Designing a minibinder against a Bradymonadales N-acetyltransferase

The binder covers a surface built from several strands of the target, the ends of neighbouring helices and a loop near the C-terminus. This surface mixes hydrophobic side chains, exposed backbone and several arginines. The target is an N-acetyltransferase from Bradymonadales, possibly one domain of the full protein. All structures and binding effects described here are predicted, and none has been measured.

Target sequence: MNLRFSGEQSPATLTDTDTDVVVSRIDFRTDGDTFFLDYLWTNPEFRGQGHAREMVDHFSAFVQTRGGRITPICGVARAMMQGDARYTDVLHVGLRPR

Starting binder, 90 residues: MSKRDFLELAKKSKDKDEKKLLEIVADRVDELGIPDSAKSIKALLDTVYNNLFLDFYDENGDPVYSAMVEYNEKTGELTIRNSEDSYKNV

Computed backbone of the complex, before any changes:
Amino acid sequence: MNLRFSGEQSPATLTDTDTDVVVSRIDFRTDGDTFFLDYLWTNPEFRGQGHAREMVDHFSAFVQTRGGRITPICGVARAMMQGDARYTDVLHVGLRPR
Amino acid sequence: MSKRDFLELAKKSKDKDEKKLLEIVADRVDELGIPDSAKSIKALLDTVYNNLFLDFYDENGDPVYSAMVEYNEKTGELTIRNSEDSYKNV
């Protein structure tokens, strides 16, 4: 499995390039420097394997290259990001862990 | 989920800005698009931007919906952003 991230336009995708199957997706919107993470999805065939976190990692790195911050509307994604210090710098300042 | 649920949540809040936003939302619950499966709510205020995050859970405590609410005091406009939130999808 060779995974390629694409995030230039919503939805951002994580795709297996060997099969062209989308493994994970983030629906997002932008307003200025803010990326609203509206929806986090993992293909049912690939669930339970850590792909959701892998997708959020890729999306976070992408947003940082654009000088942006993430506001996770999706509560599952917000809990995941607030629970791990790796995301503190990319999280919208009001959502950072104390 | 009903006006009463939001008013009870507002009553328990210790942050005056969160309490105010919850009371505003309580009058406008129908605008949130809350699914019938939602049985409980958790609120989180982003005090930097005064954005109220609302997470909704079913009877098993599993997430089923999320919304972010922004209120413009100058115009009275309520802006809502939402997500169909579920562990089943991740």

Every change is made in the binder. Each variant is built from, and compared with, the parent sequence, meaning the best design so far.

1. Problem: What does Y87T do in the binder's C-terminal loop? Solution: The variant scores level with the parent sequence, which is kept. Tyr87 rests against target Val76, whereas the smaller threonine only grazes it. The ring's contact therefore seems dispensable.

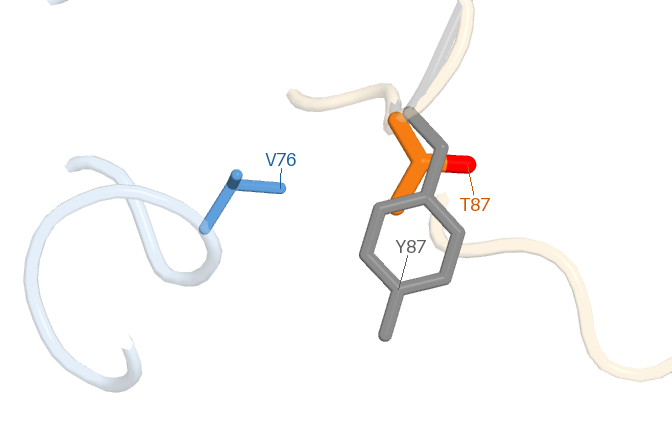
Y87T beside target Val76, with the old side chain gray, the new one orange and target residues blue. These views use one predicted model apiece and draw its polar contacts as dashes; the description keeps to bonds found in a majority of the models.

2. Problem: How does L44M, in the first strand, fare? Solution: It is expected neither to help nor to hurt, and is set aside. Leu44 only brushes target Arg78, Gln82 and Leu95. Flexible methionine settles against the latter two, but the closer fit brings no evident gain.

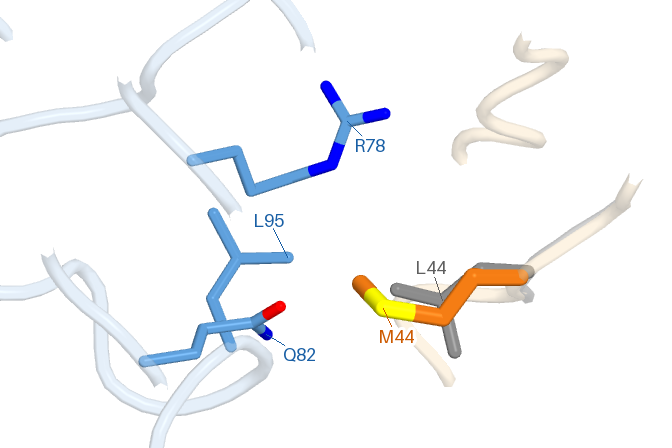
L44M with target Arg78, Gln82 and Leu95.

3. Problem: What happens when E84S, D85S and N89D enter the C-terminal loop together? Solution: The variant scores above the parent sequence and replaces it. Binder position 84 remains marginal to target Tyr39. Ser85 keeps the hydrogen bonds to the backbone of target Gly75 and Val76, with less packing than aspartate. Asp89, like asparagine, bonds to target Tyr39 and pairs backbones with Thr42. Serine may fit more easily against the target backbone, but the contacts offer no clear explanation, and no single change can take the credit.

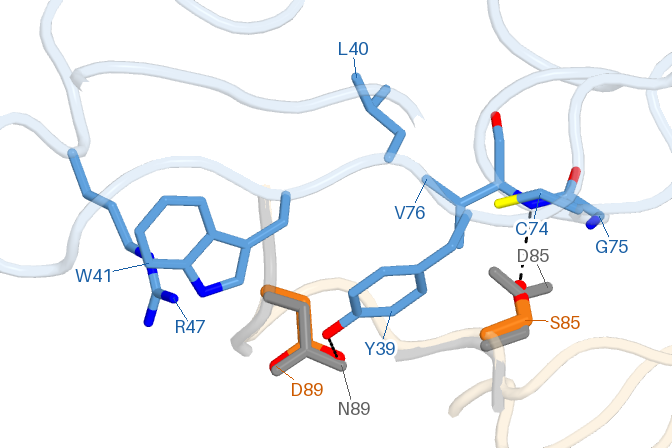
N89D and D85S with target Tyr39, Arg47, Gly75, Val76 and their neighbours.

4. Problem: What follows from S84R in the same loop? Solution: The variant scores about even and is not kept. Serine hardly reaches target Tyr39, while arginine lies against it and forms a hydrogen bond. It also approaches target Arg25, so repulsion between like charges may offset the new contact.

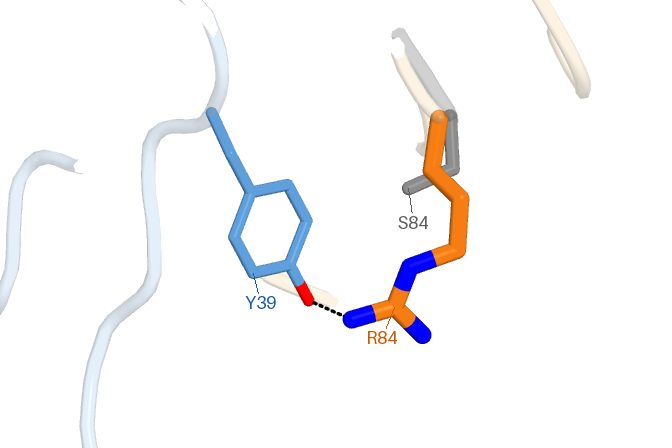
S84R beside target Tyr39.

5. Problem: How does S84R fare with L44E and the loop change Y49N? Solution: The expected effect is neutral, so the parent sequence stays. Glu44 gains a hydrogen bond to target Gln82 and touches Leu95. Asn49 trades tyrosine's packing against target His92 for a bond to its backbone, while binder Asp46 switches its bond from His92 to Gly94. Arg84 again meets target Tyr39 near Arg25. Gains and losses may cancel.

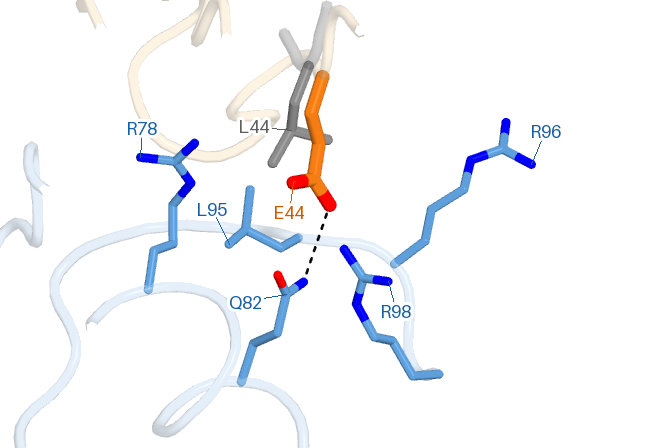
L44E with target Arg78, Gln82, Leu95, Arg96 and Arg98.

6. Problem: What comes of F53Q, in the second strand, together with D89I? Solution: The variant scores far below the parent sequence and is discarded. No reliable binding arrangement is predicted, so its contacts are unknown. Phe53 normally lies against target Thr71, Arg78 and Leu95, and Asp89 bonds to target Tyr39. Glutamine removes a broad hydrophobic face and isoleucine a hydrogen-bonding side chain; either loss could be responsible.

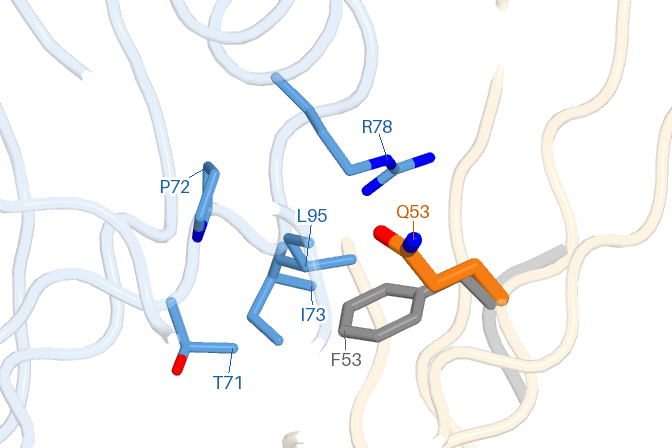
F53Q laid onto the parent sequence's pose, with target Thr71, Pro72, Ile73, Arg78 and Leu95.

7. Problem: Does N82K, in the fourth strand, matter? Solution: It scores much the same and is left behind. Asn82 only skims target Ile73, and lysine finds no lasting partner. This side chain appears to contribute little to the interface.

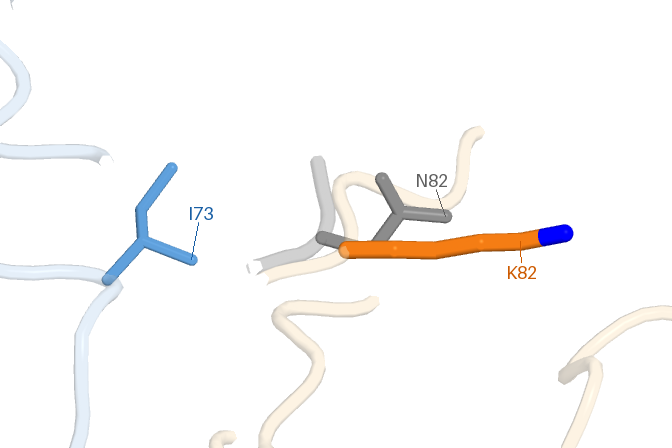
N82K near target Ile73.

8. Problem: What do S66W, in the third strand, and D89Q do together? Solution: They are expected to hurt and are dropped. Trp66 covers target Ile73, Cys74 and Gly75 but loses serine's bond to the Gly75 backbone. Gln89 leans on target Arg47, giving up the bonds to Tyr39 and Thr42. The binder shifts, and its Phe53 and Pro63 lose contact with target Thr71 and Val76, respectively. One or both larger side chains probably disturb the fit.

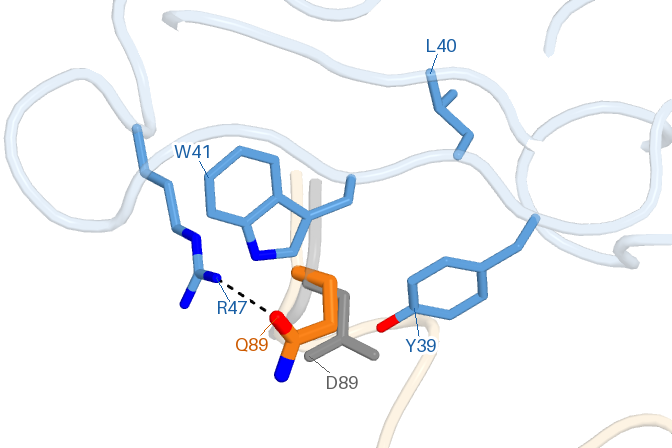
D89Q with target Tyr39, Leu40, Trp41 and Arg47.

9. Problem: How does the binder respond to D55L, in the second strand, plus S85Y? Solution: This pair is expected to hurt badly, and the parent sequence stands. The prediction yields no trustworthy complex. Leucine cannot reproduce the salt bridge from Asp55 to target Arg78, and tyrosine may be too bulky where Ser85 bonds to target Gly75 and Val76. Their separate effects are unknown.

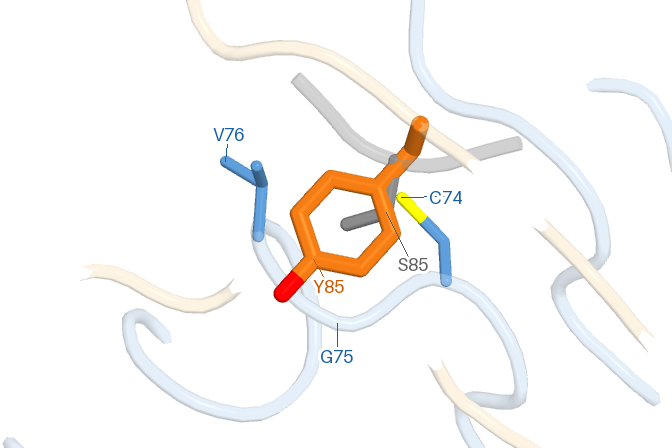
S85Y with target Cys74, Gly75 and Val76.

10. Problem: What does F53I do by itself? Solution: It scores below the parent sequence and is not adopted. Phenylalanine spans target Thr71, Arg78 and Leu95, whereas isoleucine retains only Leu95. Hydrophobic character alone seems insufficient: the flat ring probably supplies reach that a shorter, branched side chain lacks.

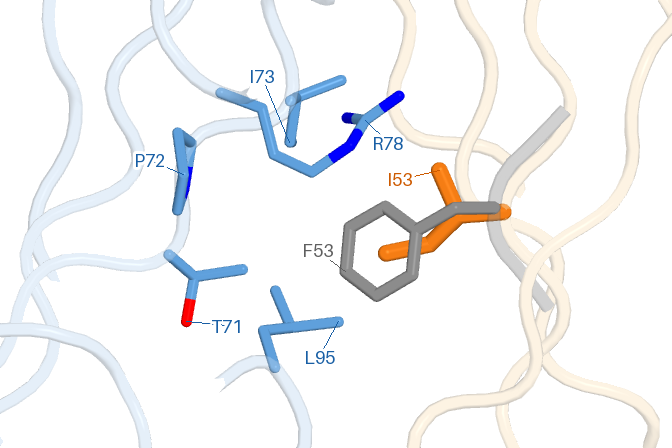
F53I with target Thr71, Pro72, Ile73, Arg78 and Leu95.

11. Problem: What results from E31K, in the second helix, combined with N82K and S84R? Solution: The variant ties with the parent sequence, which remains. Binder position 31 has no regular target contact with either charge. Lys82 and Arg84, like the residues they replace, only graze target Ile73 and Tyr39. The added positive charge seems to make little difference at these sites.

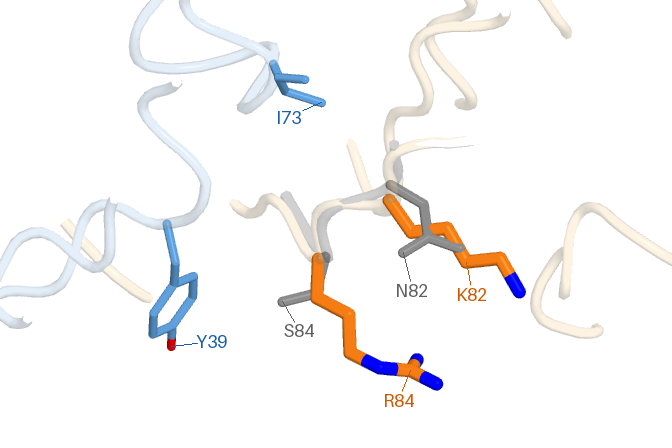
S84R and N82K with target Tyr39 and Ile73.

12. Problem: How does L44E perform alone? Solution: No appreciable effect is expected, and it is not retained. Glutamate replaces leucine's faint contacts with a hydrogen bond to target Gln82. Such a bond may do little more than replace bonds that both side chains could make with water.

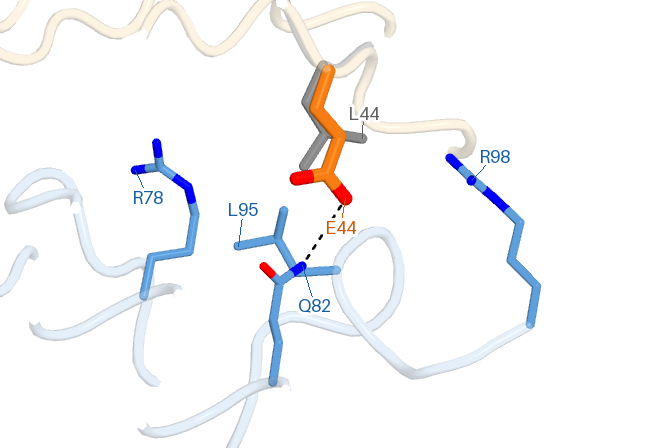
L44E with target Arg78, Gln82, Leu95 and Arg98.

13. Problem: What about L44F and L45M in the first strand, with K88W in the C-terminal loop? Solution: The trio scores below the parent sequence and is dropped. Phe44 gains contact with target Leu95, while Met45 loses leucine's slight touch on target Gly94. Trp88 only brushes target Arg47, to which the Lys88 backbone is hydrogen-bonded. Losing that bond is a plausible cause, though it is not tested separately.

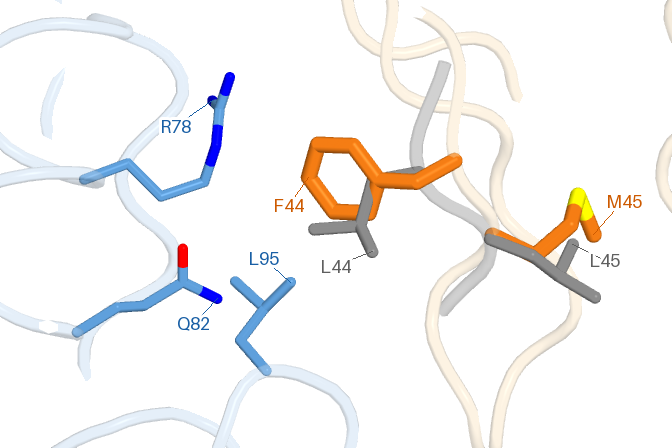
L44F and L45M with target Arg78, Gln82 and Leu95.

14. Problem: Do the loop changes S84D and S86A shift the prediction? Solution: The variant scores on a par with the parent sequence and is set aside. Before and after, binder position 84 scarcely meets target Tyr39, and position 86 scarcely meets target Val76. Neither serine hydroxyl appears important here.

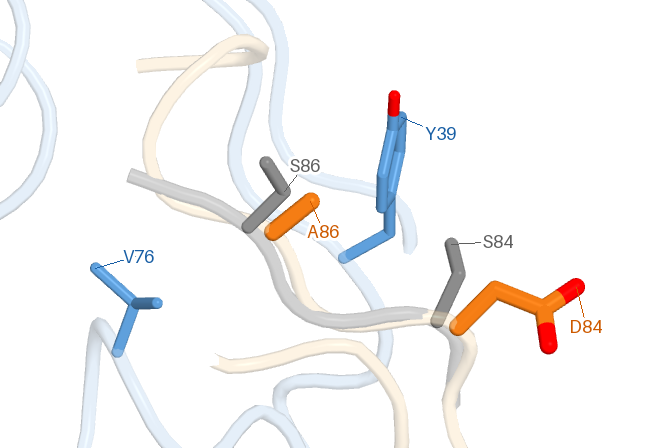
S84D and S86A with target Tyr39 and Val76.

15. Problem: What does Y49N do alongside S83G, in the fourth strand? Solution: The pair is expected to help, and the variant becomes the parent sequence. Asn49 hydrogen-bonds to target His92 in place of tyrosine's packing. Gly83 gives up serine's bond to the target Asp38 backbone and most of its contact with Ile73, but its neighbours gain. Binder Arg81 forms a salt bridge with target Asp31, the binder's Asn82 backbone bonds to target Arg29, and binder Ser84 pairs backbones with target Asp38. Glycine may let this segment settle closer, although S83G is never tested alone.

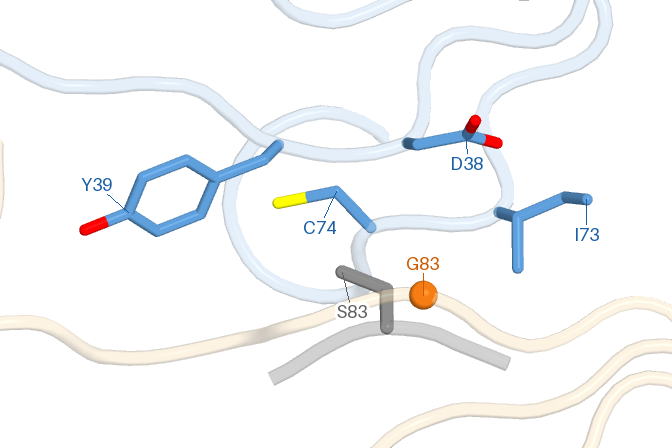
S83G with target Asp38, Tyr39, Ile73 and Cys74.

16. Problem: How does S84R fare in this parent sequence? Solution: It now scores above the parent sequence and is carried forward. Arginine keeps serine's backbone pairing with target Asp38 and its contact with Tyr39, despite lying near Arg25. Binder Ser85 picks up a bond to the target Gly75 backbone. Since S84R was neutral earlier, the newly anchored backbone may hold its long side chain more usefully against the tyrosine.

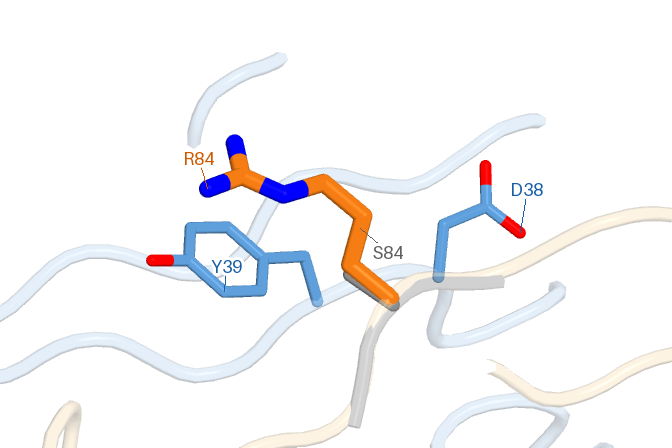
S84R with target Asp38 and Tyr39.

17. Problem: What is the effect of S66E with S86A? Solution: The variant scores below the parent sequence, which is kept. Glu66 preserves the bond to the target Gly75 backbone and presses against Ile73, Cys74 and Gly75, but binder Pro63 loses contact with target Val76. Ala86 stays peripheral. Because S86A was tolerated in an earlier pair, suspicion falls on position 66, where the tryptophan variant lost the same proline contact.

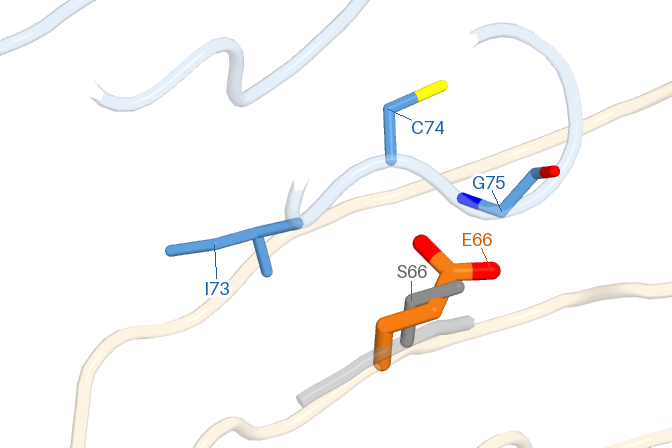
S66E with target Ile73, Cys74 and Gly75.

18. Problem: What happens when E31K joins L44E? Solution: The pair is expected to make no real difference and is not kept. Lys31 again lacks a steady partner. Leu44, which now rests against target Leu95 and Arg96, gives way to a glutamate that forms a salt bridge with target Arg78 and a hydrogen bond with Gln82. The polar contacts seem worth about as much as the lost packing.

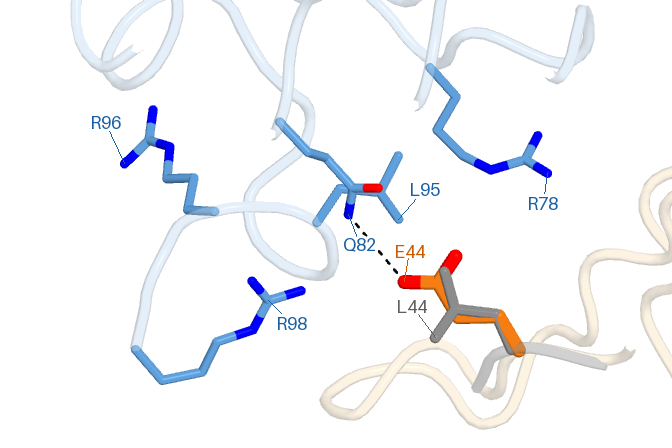
L44E with target Arg78, Gln82, Leu95, Arg96 and Arg98.

19. Problem: How do N49D, D55P and K88V act together? Solution: The variant scores far below the parent sequence and is discarded. It has no dependable modelled placement. In the parent sequence, Asn49 bonds to the target His92 backbone, Asp55 pairs with target Arg78, and the Lys88 backbone bonds to target Arg47. Proline removes the salt bridge and may distort its strand, but the other changes could also contribute.

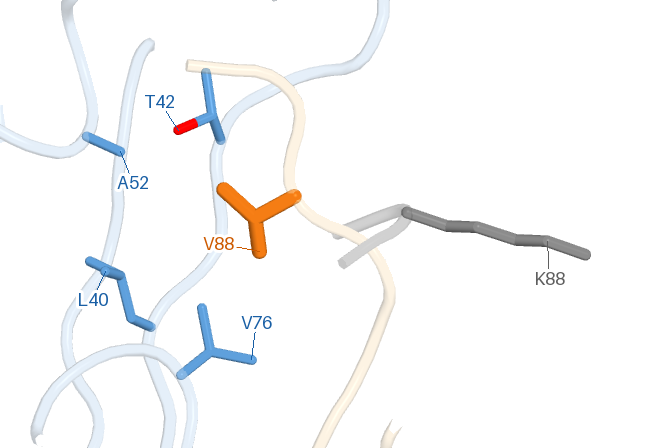
K88V laid onto the parent sequence's pose, with target Leu40, Thr42, Ala52 and Val76.

The best design is variant 16, which carries Y49N, S83G, E84R, D85S and N89D relative to the start. It scores far above the starting binder, and its interface is predicted with confidence.

Final binder: MSKRDFLELAKKSKDKDEKKLLEIVADRVDELGIPDSAKSIKALLDTVNNNLFLDFYDENGDPVYSAMVEYNEKTGELTIRNGRSSYKDV

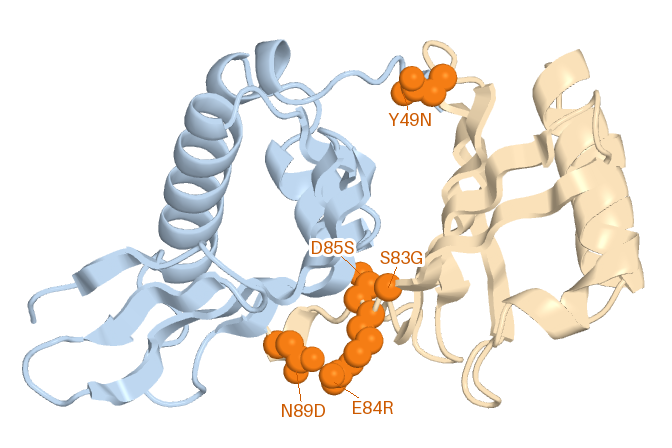
The final complex, with the target pale blue, the binder pale orange and side chains that differ from the start shown as orange spheres.

For this target, the predictions favor an aromatic ring at binder position 53, spanning target Thr71, Ile73, Arg78 and Leu95, with Asp55 nearby to pair with Arg78. Small serines at binder positions 66 and 85 suit the exposed target backbone around Gly75. Binder Val48, Pro63, Met68 and Val90 add hydrophobic contacts, though their alternatives are untested.

The predictions also favor Gly83 together with Asn49, a setting in which binder Arg81 reaches target Asp31 and Arg84 becomes useful against target Tyr39. A short polar residue at binder position 89, aspartate in the best design, bonds to Tyr39 while its backbone pairs with target Thr42. Binder positions 31, 44, 82, 86 and 87 tolerate some variation without an expected gain.

The clearest change to avoid is trading away the Phe53 ring. Evidence from combined changes also argues against enlarging binder positions 66 and 85, removing the acid at 55, placing hydrophobic residues at 88, or putting glutamine or isoleucine at 89.